A minibinder for a histidine-containing phosphotransfer protein

The target was a histidine-containing phosphotransfer protein from Apioideae.

Target sequence: MEAMNQLQQQYVDYLSSLYREGLLEKQFLNIQKLQDENHPQFVREVLTLYFDDSERLLHTLDTALNQTDVDYAQVHHSALDIYESSLSFGTQRVQNVCVTFRSCYYAKDLDGCLRCLQQLKDEYYLVKGKLQTLLTLEQQIVAAGGSMPIVE

Starting binder sequence: DEEEEEIIKQARAILKVIKRYMKYYGNGEFFESFYKLDKMLDKGDSEAVEEFFKILKEIFSIIQ

Modelled complex:
Amino acid sequence: MEAMNQLQQQYVDYLSSLYREGLLEKQFLNIQKLQDENHPQFVREVLTLYFDDSERLLHTLDTALNQTDVDYAQVHHSALDIYESSLSFGTQRVQNVCVTFRSCYYAKDLDGCLRCLQQLKDEYYLVKGKLQTLLTLEQQIVAAGGSMPIVE
Amino acid sequence: DEEEEEIIKQARAILKVIKRYMKYYGNGEFFESFYKLDKMLDKGDSEAVEEFFKILKEIFSIIQ
Repeated sequence: MEAMNQLQQQYVDYLSSLYREGLLEKQFLNIQKLQDENHPQFVREVLTLYFDDSERLLHTLDTALNQTDVDYAQVHHSALDIYESSLSFGTQRVQNVCVTFRSCYYAKDLDGCLRCLQQLKDEYYLVKGKLQTLLTLEQQIVAAGGSMPIVE
Repeated sequence: DEEEEEIIKQARAILKVIKRYMKYYGNGEFFESFYKLDKMLDKGDSEAVEEFFKILKEIFSIIQ
């Protein structure tokens, strides 16, 4: 009981820190609200799809920006897809880089686009690692027989 | 109901990611399922959210 209460407090503190640091914004809570007894792996499952899809899109952006003749329409569409996913999952720092990136590819500023792509990768992999830790904490609470605390 | 509308809004947002993933890794095998789900979500069908979870589970059984 006391060990599970410490795990739950650790989870609350960790998730609260992600909001405070601007890694997550409140849309992430809406993802968590869909998880229930009938769908106990929901957050893990949709985050898996978000990660796989985001990494494919980052690869597409990298390939497109390193072509001799850059296809800025493809850059636009792939970056917009990353932005829309980041809104849906509440990954706020990724969202912010996407806004800056848009200015660069609208201007066809290749050097700016390459810098923004690196920033996008940096922020994406940062929040991915944080979310994987959050899922590990969730797993530890469930394994101890506890329920997930709500962080609002 | 406002809570149900918010859940439907969330399901639609997540569904965009799911469709994009399956478009690149699938052979179109979920196209009819996504079409039906879109129609259910558009109408606010009371079974739309459960259908969303059902399709998600089917997709996960394949990609594991």

Every structure and binding outcome here is a prediction from a modelled interface, not a measurement.

The first trial changed the binder's arginine 20 to asparagine and leucine 56 to isoleucine. Arg20, on the first helix, had formed salt bridges with the target's Asp53 and Asp81, while Leu56, on the third, lay against its Phe42 and Val46. Predicted affinity stayed level with the starting design, which remained the parent sequence. Asn20 hydrogen-bonded to Asp81, and Ile56 only grazed the surface. A new salt bridge from binder Lys16 to target Glu84 may have offset the losses.

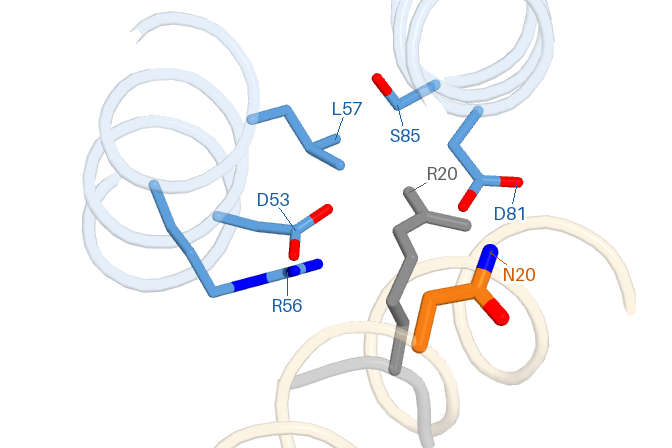
Arginine 20 to asparagine near target Asp53 and Asp81, with the old side chain gray, the new one orange and target residues blue. The close-ups each come from a single predicted structure, whose polar contacts are dashed; a bond that most other predictions lack is treated as absent in the text.

Next came alanine 13 to tyrosine and isoleucine 14 to methionine. Ala13 had brushed the target's Ser88, and Ile14 had rested on its Ile31, Phe42 and Val46. The result was likely a poorer binder than the parent sequence and was set aside. Tyr13 reached Gln27 and Ser88, while Met14 traded Phe42 for Phe89. These contacts did not explain the decline.

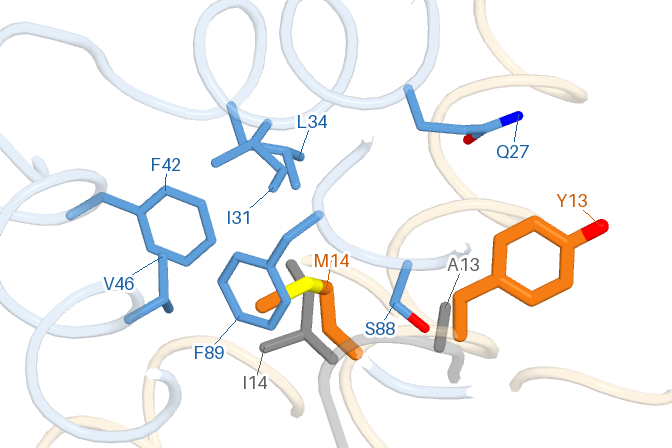
Alanine 13 to tyrosine and isoleucine 14 to methionine, with target Gln27, Phe42, Ser88 and Phe89.

The third trial combined arginine 20 to histidine with phenylalanine 53 to asparagine. The arginine had bridged the target's two aspartates, and the phenylalanine had covered its Leu34, His39 and Phe42. Versus the parent sequence, this was probably a much weaker binder, and it was dropped. No reliable bound arrangement emerged. Giving up a charged anchor and a hydrophobic one together may have left too little to position the helices.

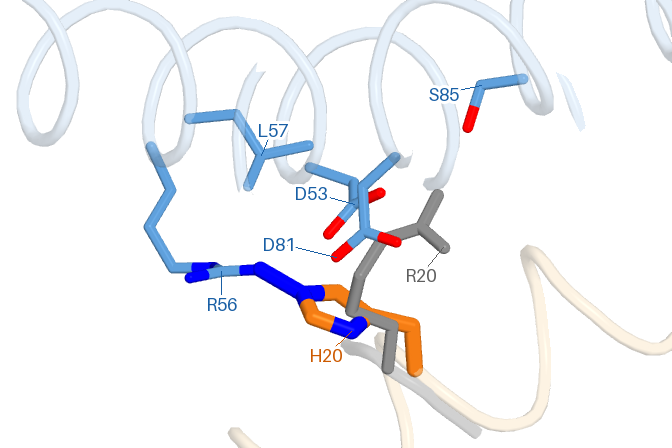
Arginine 20 to histidine, with target Asp53 and Asp81.

Glutamate 50 to glutamine was then paired with leucine 56 to methionine. Glu50 had scarcely met the target's His39, whereas Leu56 sat on its Phe42 and Val46. Affinity probably matched that of the parent sequence, which was retained. Gln50 made no lasting contact, Met56 kept Phe42, and binder Phe60 picked up Val46, so the hydrophobic patch apparently stayed covered.

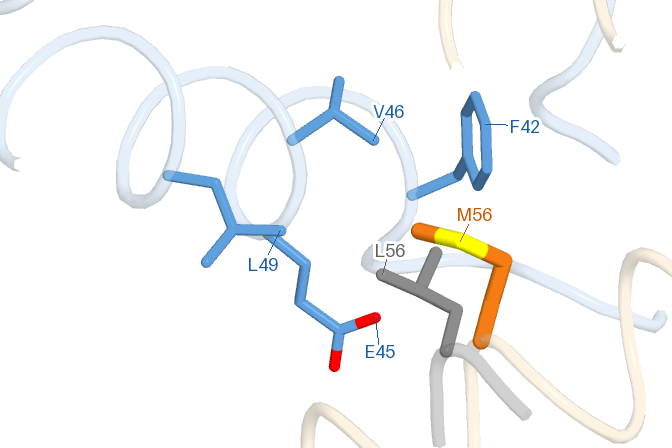
Leucine 56 to methionine, with target Phe42 and Val46.

The fifth trial changed isoleucine 14 to leucine and lysine 54 to glutamate. Ile14 had touched the target's Ile31, Phe42 and Val46, and Lys54 had no regular partner. This was likely a better binder, and it became the parent sequence. The binder shifted, placing Leu14 on target Phe89 and letting binder Gln10 hydrogen-bond to target Asn30 and the backbone of Gln27. The new seating may have outweighed repulsion between Glu54 and target Asp36, although neither replacement could be credited alone.

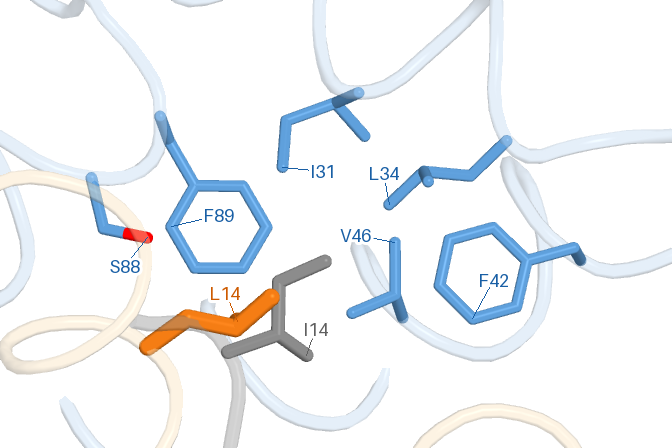
Isoleucine 14 to leucine, with target Ile31, Phe42, Val46 and Phe89.

Tyrosine 24 to leucine and phenylalanine 60 to histidine followed. Tyr24 had leaned on the target's Arg56, and Phe60 now spanned its Phe42, Glu45, Val46 and Leu49. Against the parent sequence, the variant was probably far weaker and was discarded. Leu24 still met Arg56, but the binder moved and His60 touched only Glu45. A polar ring plausibly suited this largely hydrophobic patch poorly.

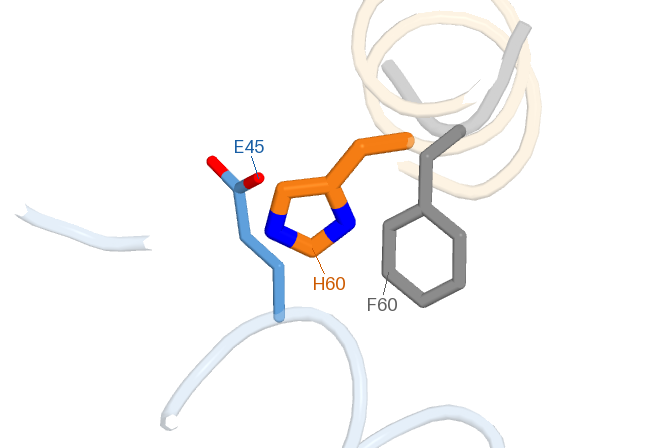
Phenylalanine 60 to histidine beside target Glu45, with the old binder laid onto the new pose.

The seventh trial replaced lysine 9 and lysine 57 with glutamine. Lys9 had lain on the target's Leu87. Lys57, in the new seating, ran along the target's Leu34, His39 and Phe42, hydrogen-bonding to the Leu34 backbone and forming a salt bridge with Asp36. Predicted affinity sank below that of the parent sequence, which stood. The binder shifted, and neither glutamine held a steady contact. Glutamine is shorter and uncharged, so it probably could not reproduce lysine's mix of hydrocarbon packing and ion pairing.

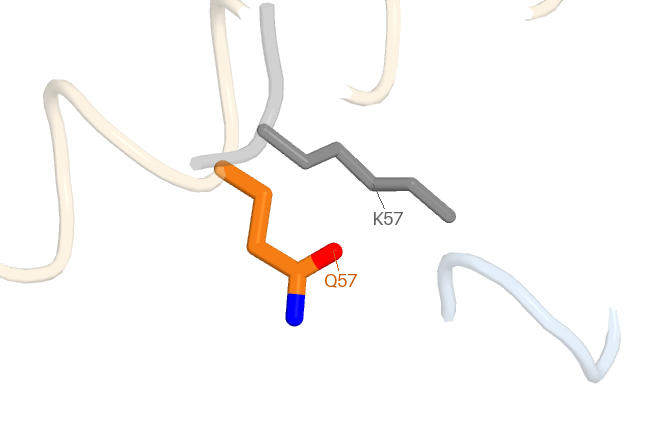
Lysine 57 to glutamine, with the old binder laid onto the new pose and no target residue close enough to draw.

Glutamine 10 to asparagine was tried with phenylalanine 60 to alanine. Gln10 had hydrogen-bonded to the target's Asn30 and the backbones of Gln27 and Ser88, while Phe60 covered the patch around its Phe42. The result was likely a much poorer binder than the parent sequence and was not kept. In a displaced pose, Asn10 bonded only to Gln27 and Ala60 touched only Glu45. Both side chains may have been too short for their former partners.

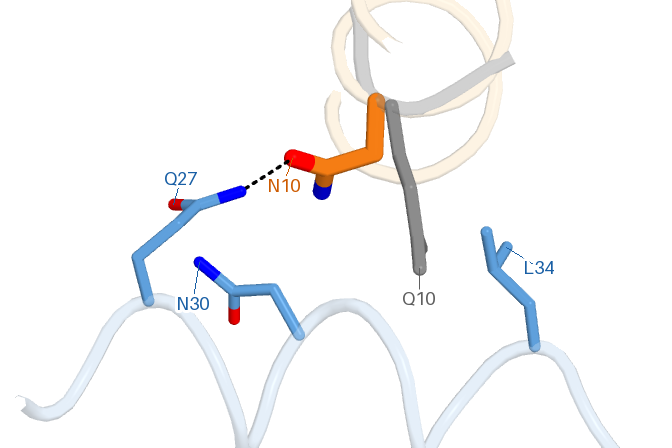
Glutamine 10 to asparagine near target Gln27, Asn30 and Leu34, with the old binder laid onto the new pose.

The ninth trial changed both arginine 20 and tyrosine 21 to tryptophan. Arg20 had paired with the target's Asp53 and Asp81, and Tyr21 had rested on its Leu49. Compared with the parent sequence, this variant probably bound far more weakly and was abandoned. It docked differently, with Trp20 against target Leu49, Tyr50, Asp53 and Phe89, and Trp21 over His39, Phe42 and Val46. The large rings seemed to favor hydrophobic surfaces at the expense of the original arrangement.

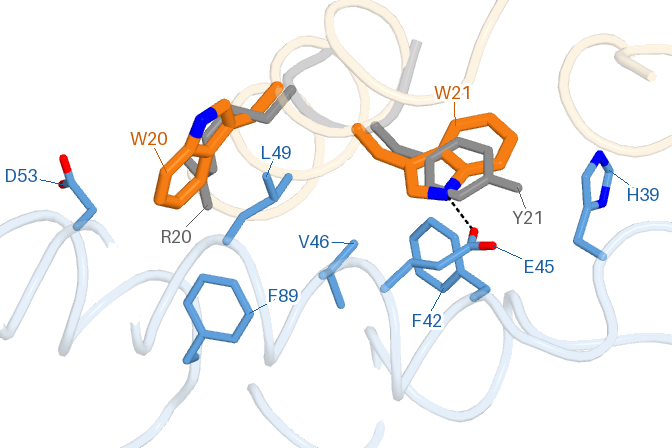
Arginine 20 and tyrosine 21 to tryptophan near target Phe42, Leu49 and Phe89, with the old binder laid onto the new pose.

Valine 17 to isoleucine came next, with tyrosine 21 to histidine. Val17 had sat among the target's Leu49, Asp53 and Ser85, and Tyr21 on its Leu49. Affinity probably rose, and the variant became the parent sequence. Ile17 kept Leu49 and Asp53 and reached Phe89, while His21 made only glancing contact. Isoleucine's extra carbon may have filled the space better, though the two replacements were not separated.

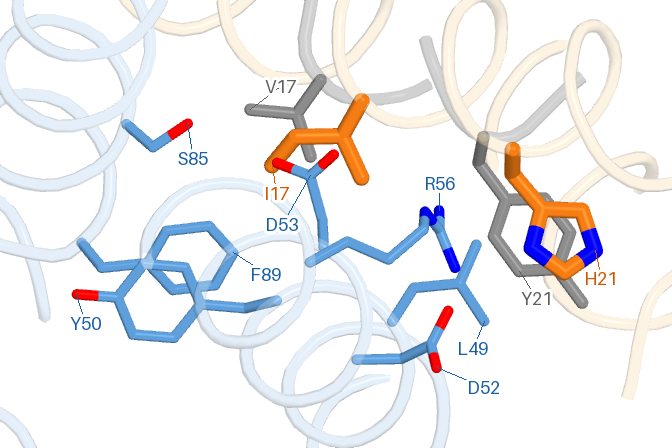
Valine 17 to isoleucine and tyrosine 21 to histidine, with target Leu49, Asp53, Ser85 and Phe89.

The eleventh trial made the replacements glutamate 58 to arginine and phenylalanine 60 to tryptophan. Glu58 had skimmed the target's His39, and Phe60 lay on its Phe42, Val46 and Leu49. This was likely a poorer binder, leaving the parent sequence in place. Arg58 stayed peripheral. Trp60 hydrogen-bonded to Glu45 but left Val46, and binder Ile63 lost target Leu49, suggesting that the larger ring disturbed nearby packing.

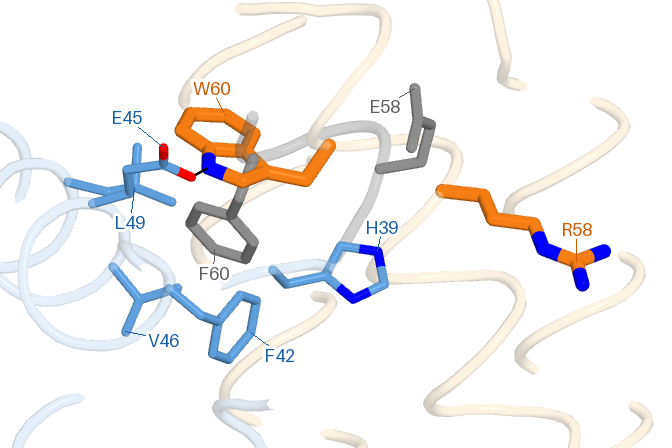
Glutamate 58 to arginine and phenylalanine 60 to tryptophan, with target His39, Glu45, Val46 and Leu49.

Glutamate 6 to tyrosine was then combined with tyrosine 25 to histidine. Glu6 had hydrogen-bonded to the target's Gln27, and Tyr25 had lightly touched its Asp52 and Arg56. The variant was probably as good a binder as the parent sequence, which was kept. Tyr6 preserved the Gln27 bond and added one to the backbone of target Leu87, while His25 lost contact. Small gains and losses at the interface edges may have cancelled.

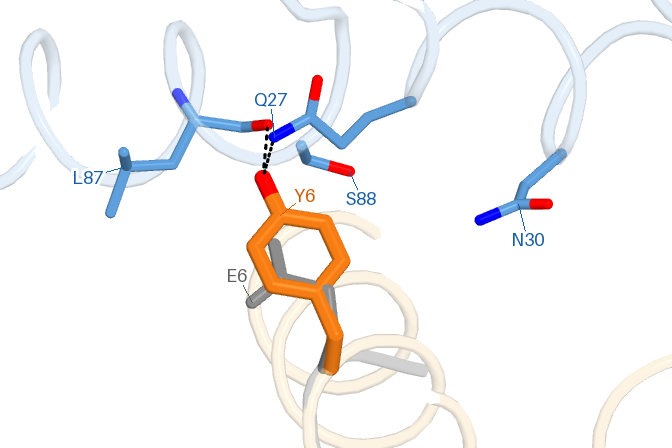
Glutamate 6 to tyrosine, with target Gln27 and Leu87.

The thirteenth trial changed isoleucine 7 and arginine 20 to tyrosine. Ile7 had hardly reached the target's Asn30, whereas Arg20 held its Asp53, Asp81 and Ser85. Predicted affinity fell far below that of the parent sequence, and the pair was dropped. Tyr7 settled against Asn30, and Tyr20 turned to target Arg56. Unlike the earlier asparagine, it kept no bond to Asp81, which may have contributed.

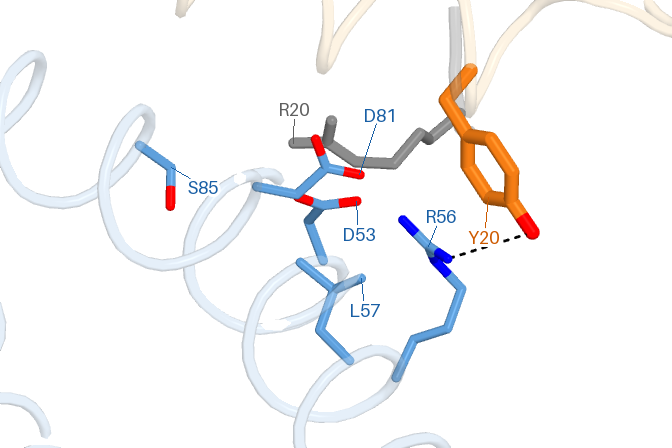
Arginine 20 to tyrosine, with target Asp53, Arg56 and Asp81.

Isoleucine 17 to valine was tested with arginine 20 to glutamate. Ile17 had contacted the target's Leu49, Asp53 and Phe89, next to the arginine's salt bridges. This was likely a far poorer binder than the parent sequence and went no further. Val17 touched only target Ser85, and Glu20 lay near the like charge of target Asp81. Repulsion and thinner packing were both plausible causes.

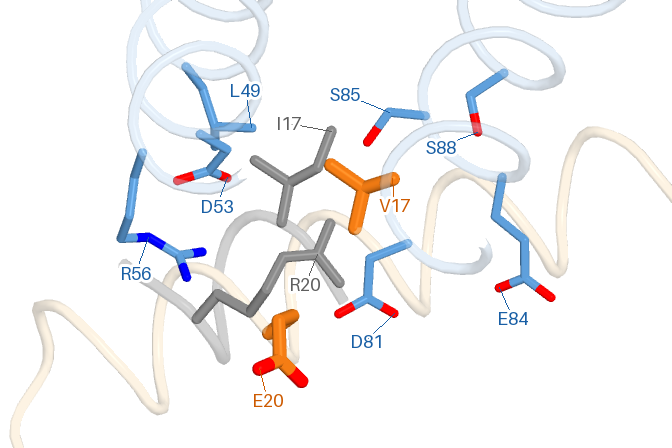
Isoleucine 17 to valine and arginine 20 to glutamate, with target Leu49, Asp53, Asp81 and Ser85.

The fifteenth trial brought glutamine 10 to threonine and tyrosine 24 to valine. Gln10 had linked the target's Gln27, Asn30 and Ser88, and Tyr24 lay along its Arg56. Relative to the parent sequence, the variant was probably much weaker and was set aside. The binder shifted, and Val24 still met Arg56, but Thr10 hydrogen-bonded only to Gln27. Like asparagine, threonine seemed too short to maintain the network.

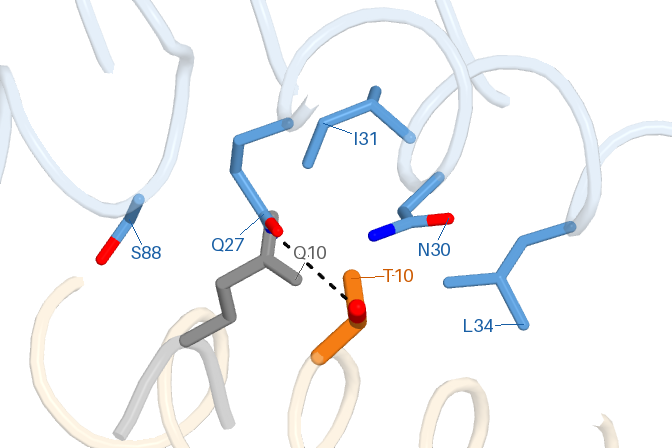
Glutamine 10 to threonine, with target Gln27, Asn30 and Ser88.

Glutamate 6 to leucine was paired with phenylalanine 60 to valine. Glu6 had bonded to the target's Gln27, and Phe60 had rested on its Phe42, Val46 and Leu49. Affinity probably rose above that of the parent sequence, and both replacements were carried forward. Leu6 lay against Gln27, and Val60 met Phe42, Glu45 and Leu49, while binder Ile17 gained target Tyr50 and Ser85 but lost Phe89. Valine may have allowed a closer fit while keeping the hydrophobic contact that alanine and histidine lacked, but its share of the gain was not isolated.

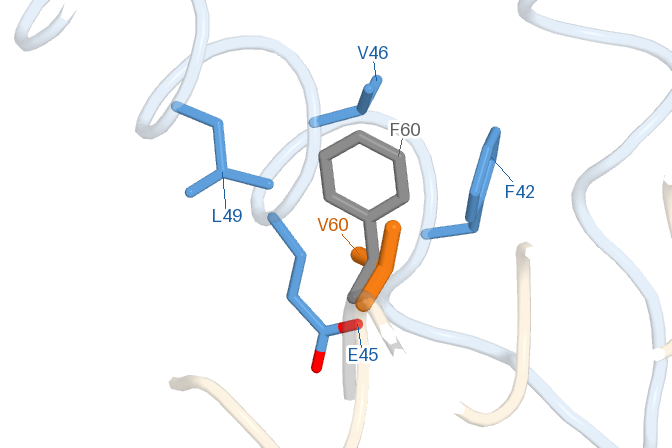
Phenylalanine 60 to valine, with target Phe42, Glu45 and Leu49.

The seventeenth trial changed leucine 6 to tryptophan and lysine 57 to glutamate. Leu6 had touched the target's Gln27, and Lys57 had engaged its Leu34, Asp36, His39 and Phe42. The result was likely a much poorer binder, and the parent sequence stayed. The pose shifted, with Trp6 on target Asn30, Lys33 and Leu34, and Glu57 unfavorably near target Glu45. As with glutamine, losing the lysine's contacts may have unseated the binder.

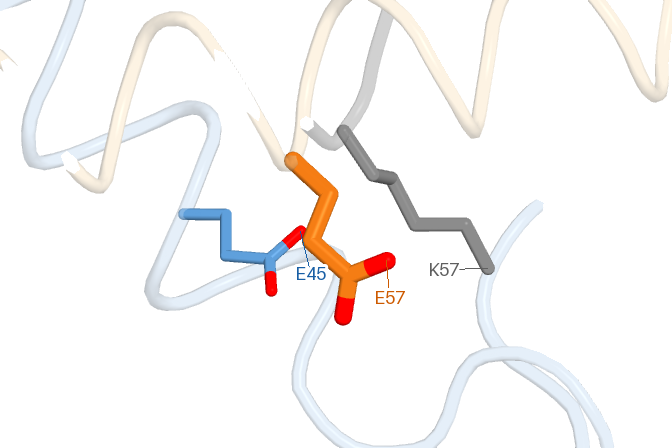
Lysine 57 to glutamate beside target Glu45, with the old binder laid onto the new pose.

Histidine 21 to tyrosine was then joined with glycine 28 to aspartate. His21 now rested on the target's Leu49, and Gly28, in a loop, had no steady partner. The variant probably bound as well as the parent sequence, which was retained. Tyr21 also met Leu49, and Asp28 stayed clear of the target, although binder Tyr25 lost target Asp52. Either ring seemed adequate at position 21, hinting that the earlier gain owed more to Ile17.

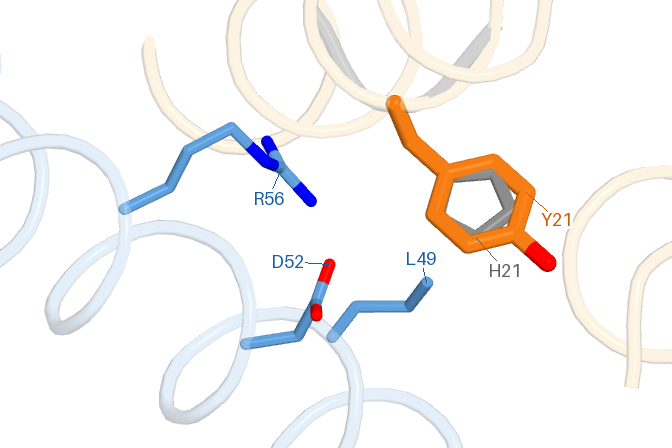
Histidine 21 to tyrosine, with target Leu49, Asp52 and Arg56.

The best design came from the sixteenth trial and was predicted, with a confidently modelled interface, to bind far better than the start. It carried the replacements Leu6, Leu14, Ile17, His21, Glu54 and Val60.

Final binder sequence: DEEEELIIKQARALLKIIKRHMKYYGNGEFFESFYKLDKMLDKGDSEAVEEFFEILKEIVSIIQ

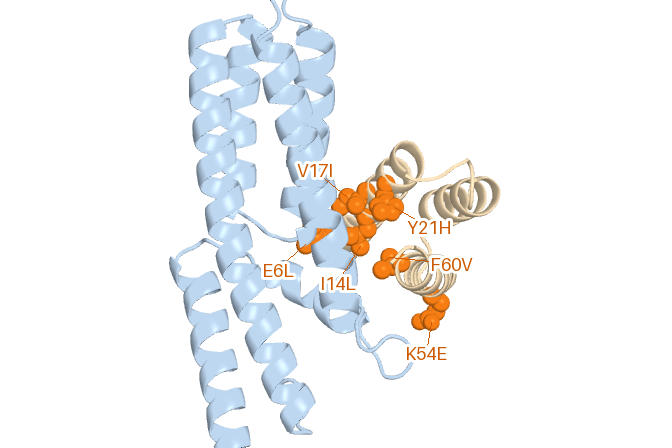
The final complex, with the target pale blue, the binder pale orange and side chains that differ from the start as orange spheres.

For this target, the predictions favored a hydrophobic center held between polar anchors. The center called for moderate aliphatic side chains: binder Leu14 against target Phe89, Ile17 against Leu49 and Tyr50, and Val60 against Phe42 and Leu49, with binder Phe53 covering target Leu34. The anchors called for long side chains: binder Gln10 to hydrogen-bond with target Gln27, Asn30 and Ser88, Arg20 to pair with Asp53 and Asp81, and Lys57 to lie across Leu34, His39 and Phe42 and reach Asp36. Asparagine was tolerated at position 20 in the starting design, as were histidine or tyrosine at 21.

The predictions disfavored shorter residues at binder position 10, rings or an acid at 20, loss of lysine at 57, and alanine, histidine or tryptophan at 60. Because all replacements came in pairs, the firmest of these lessons were those that recurred across trials.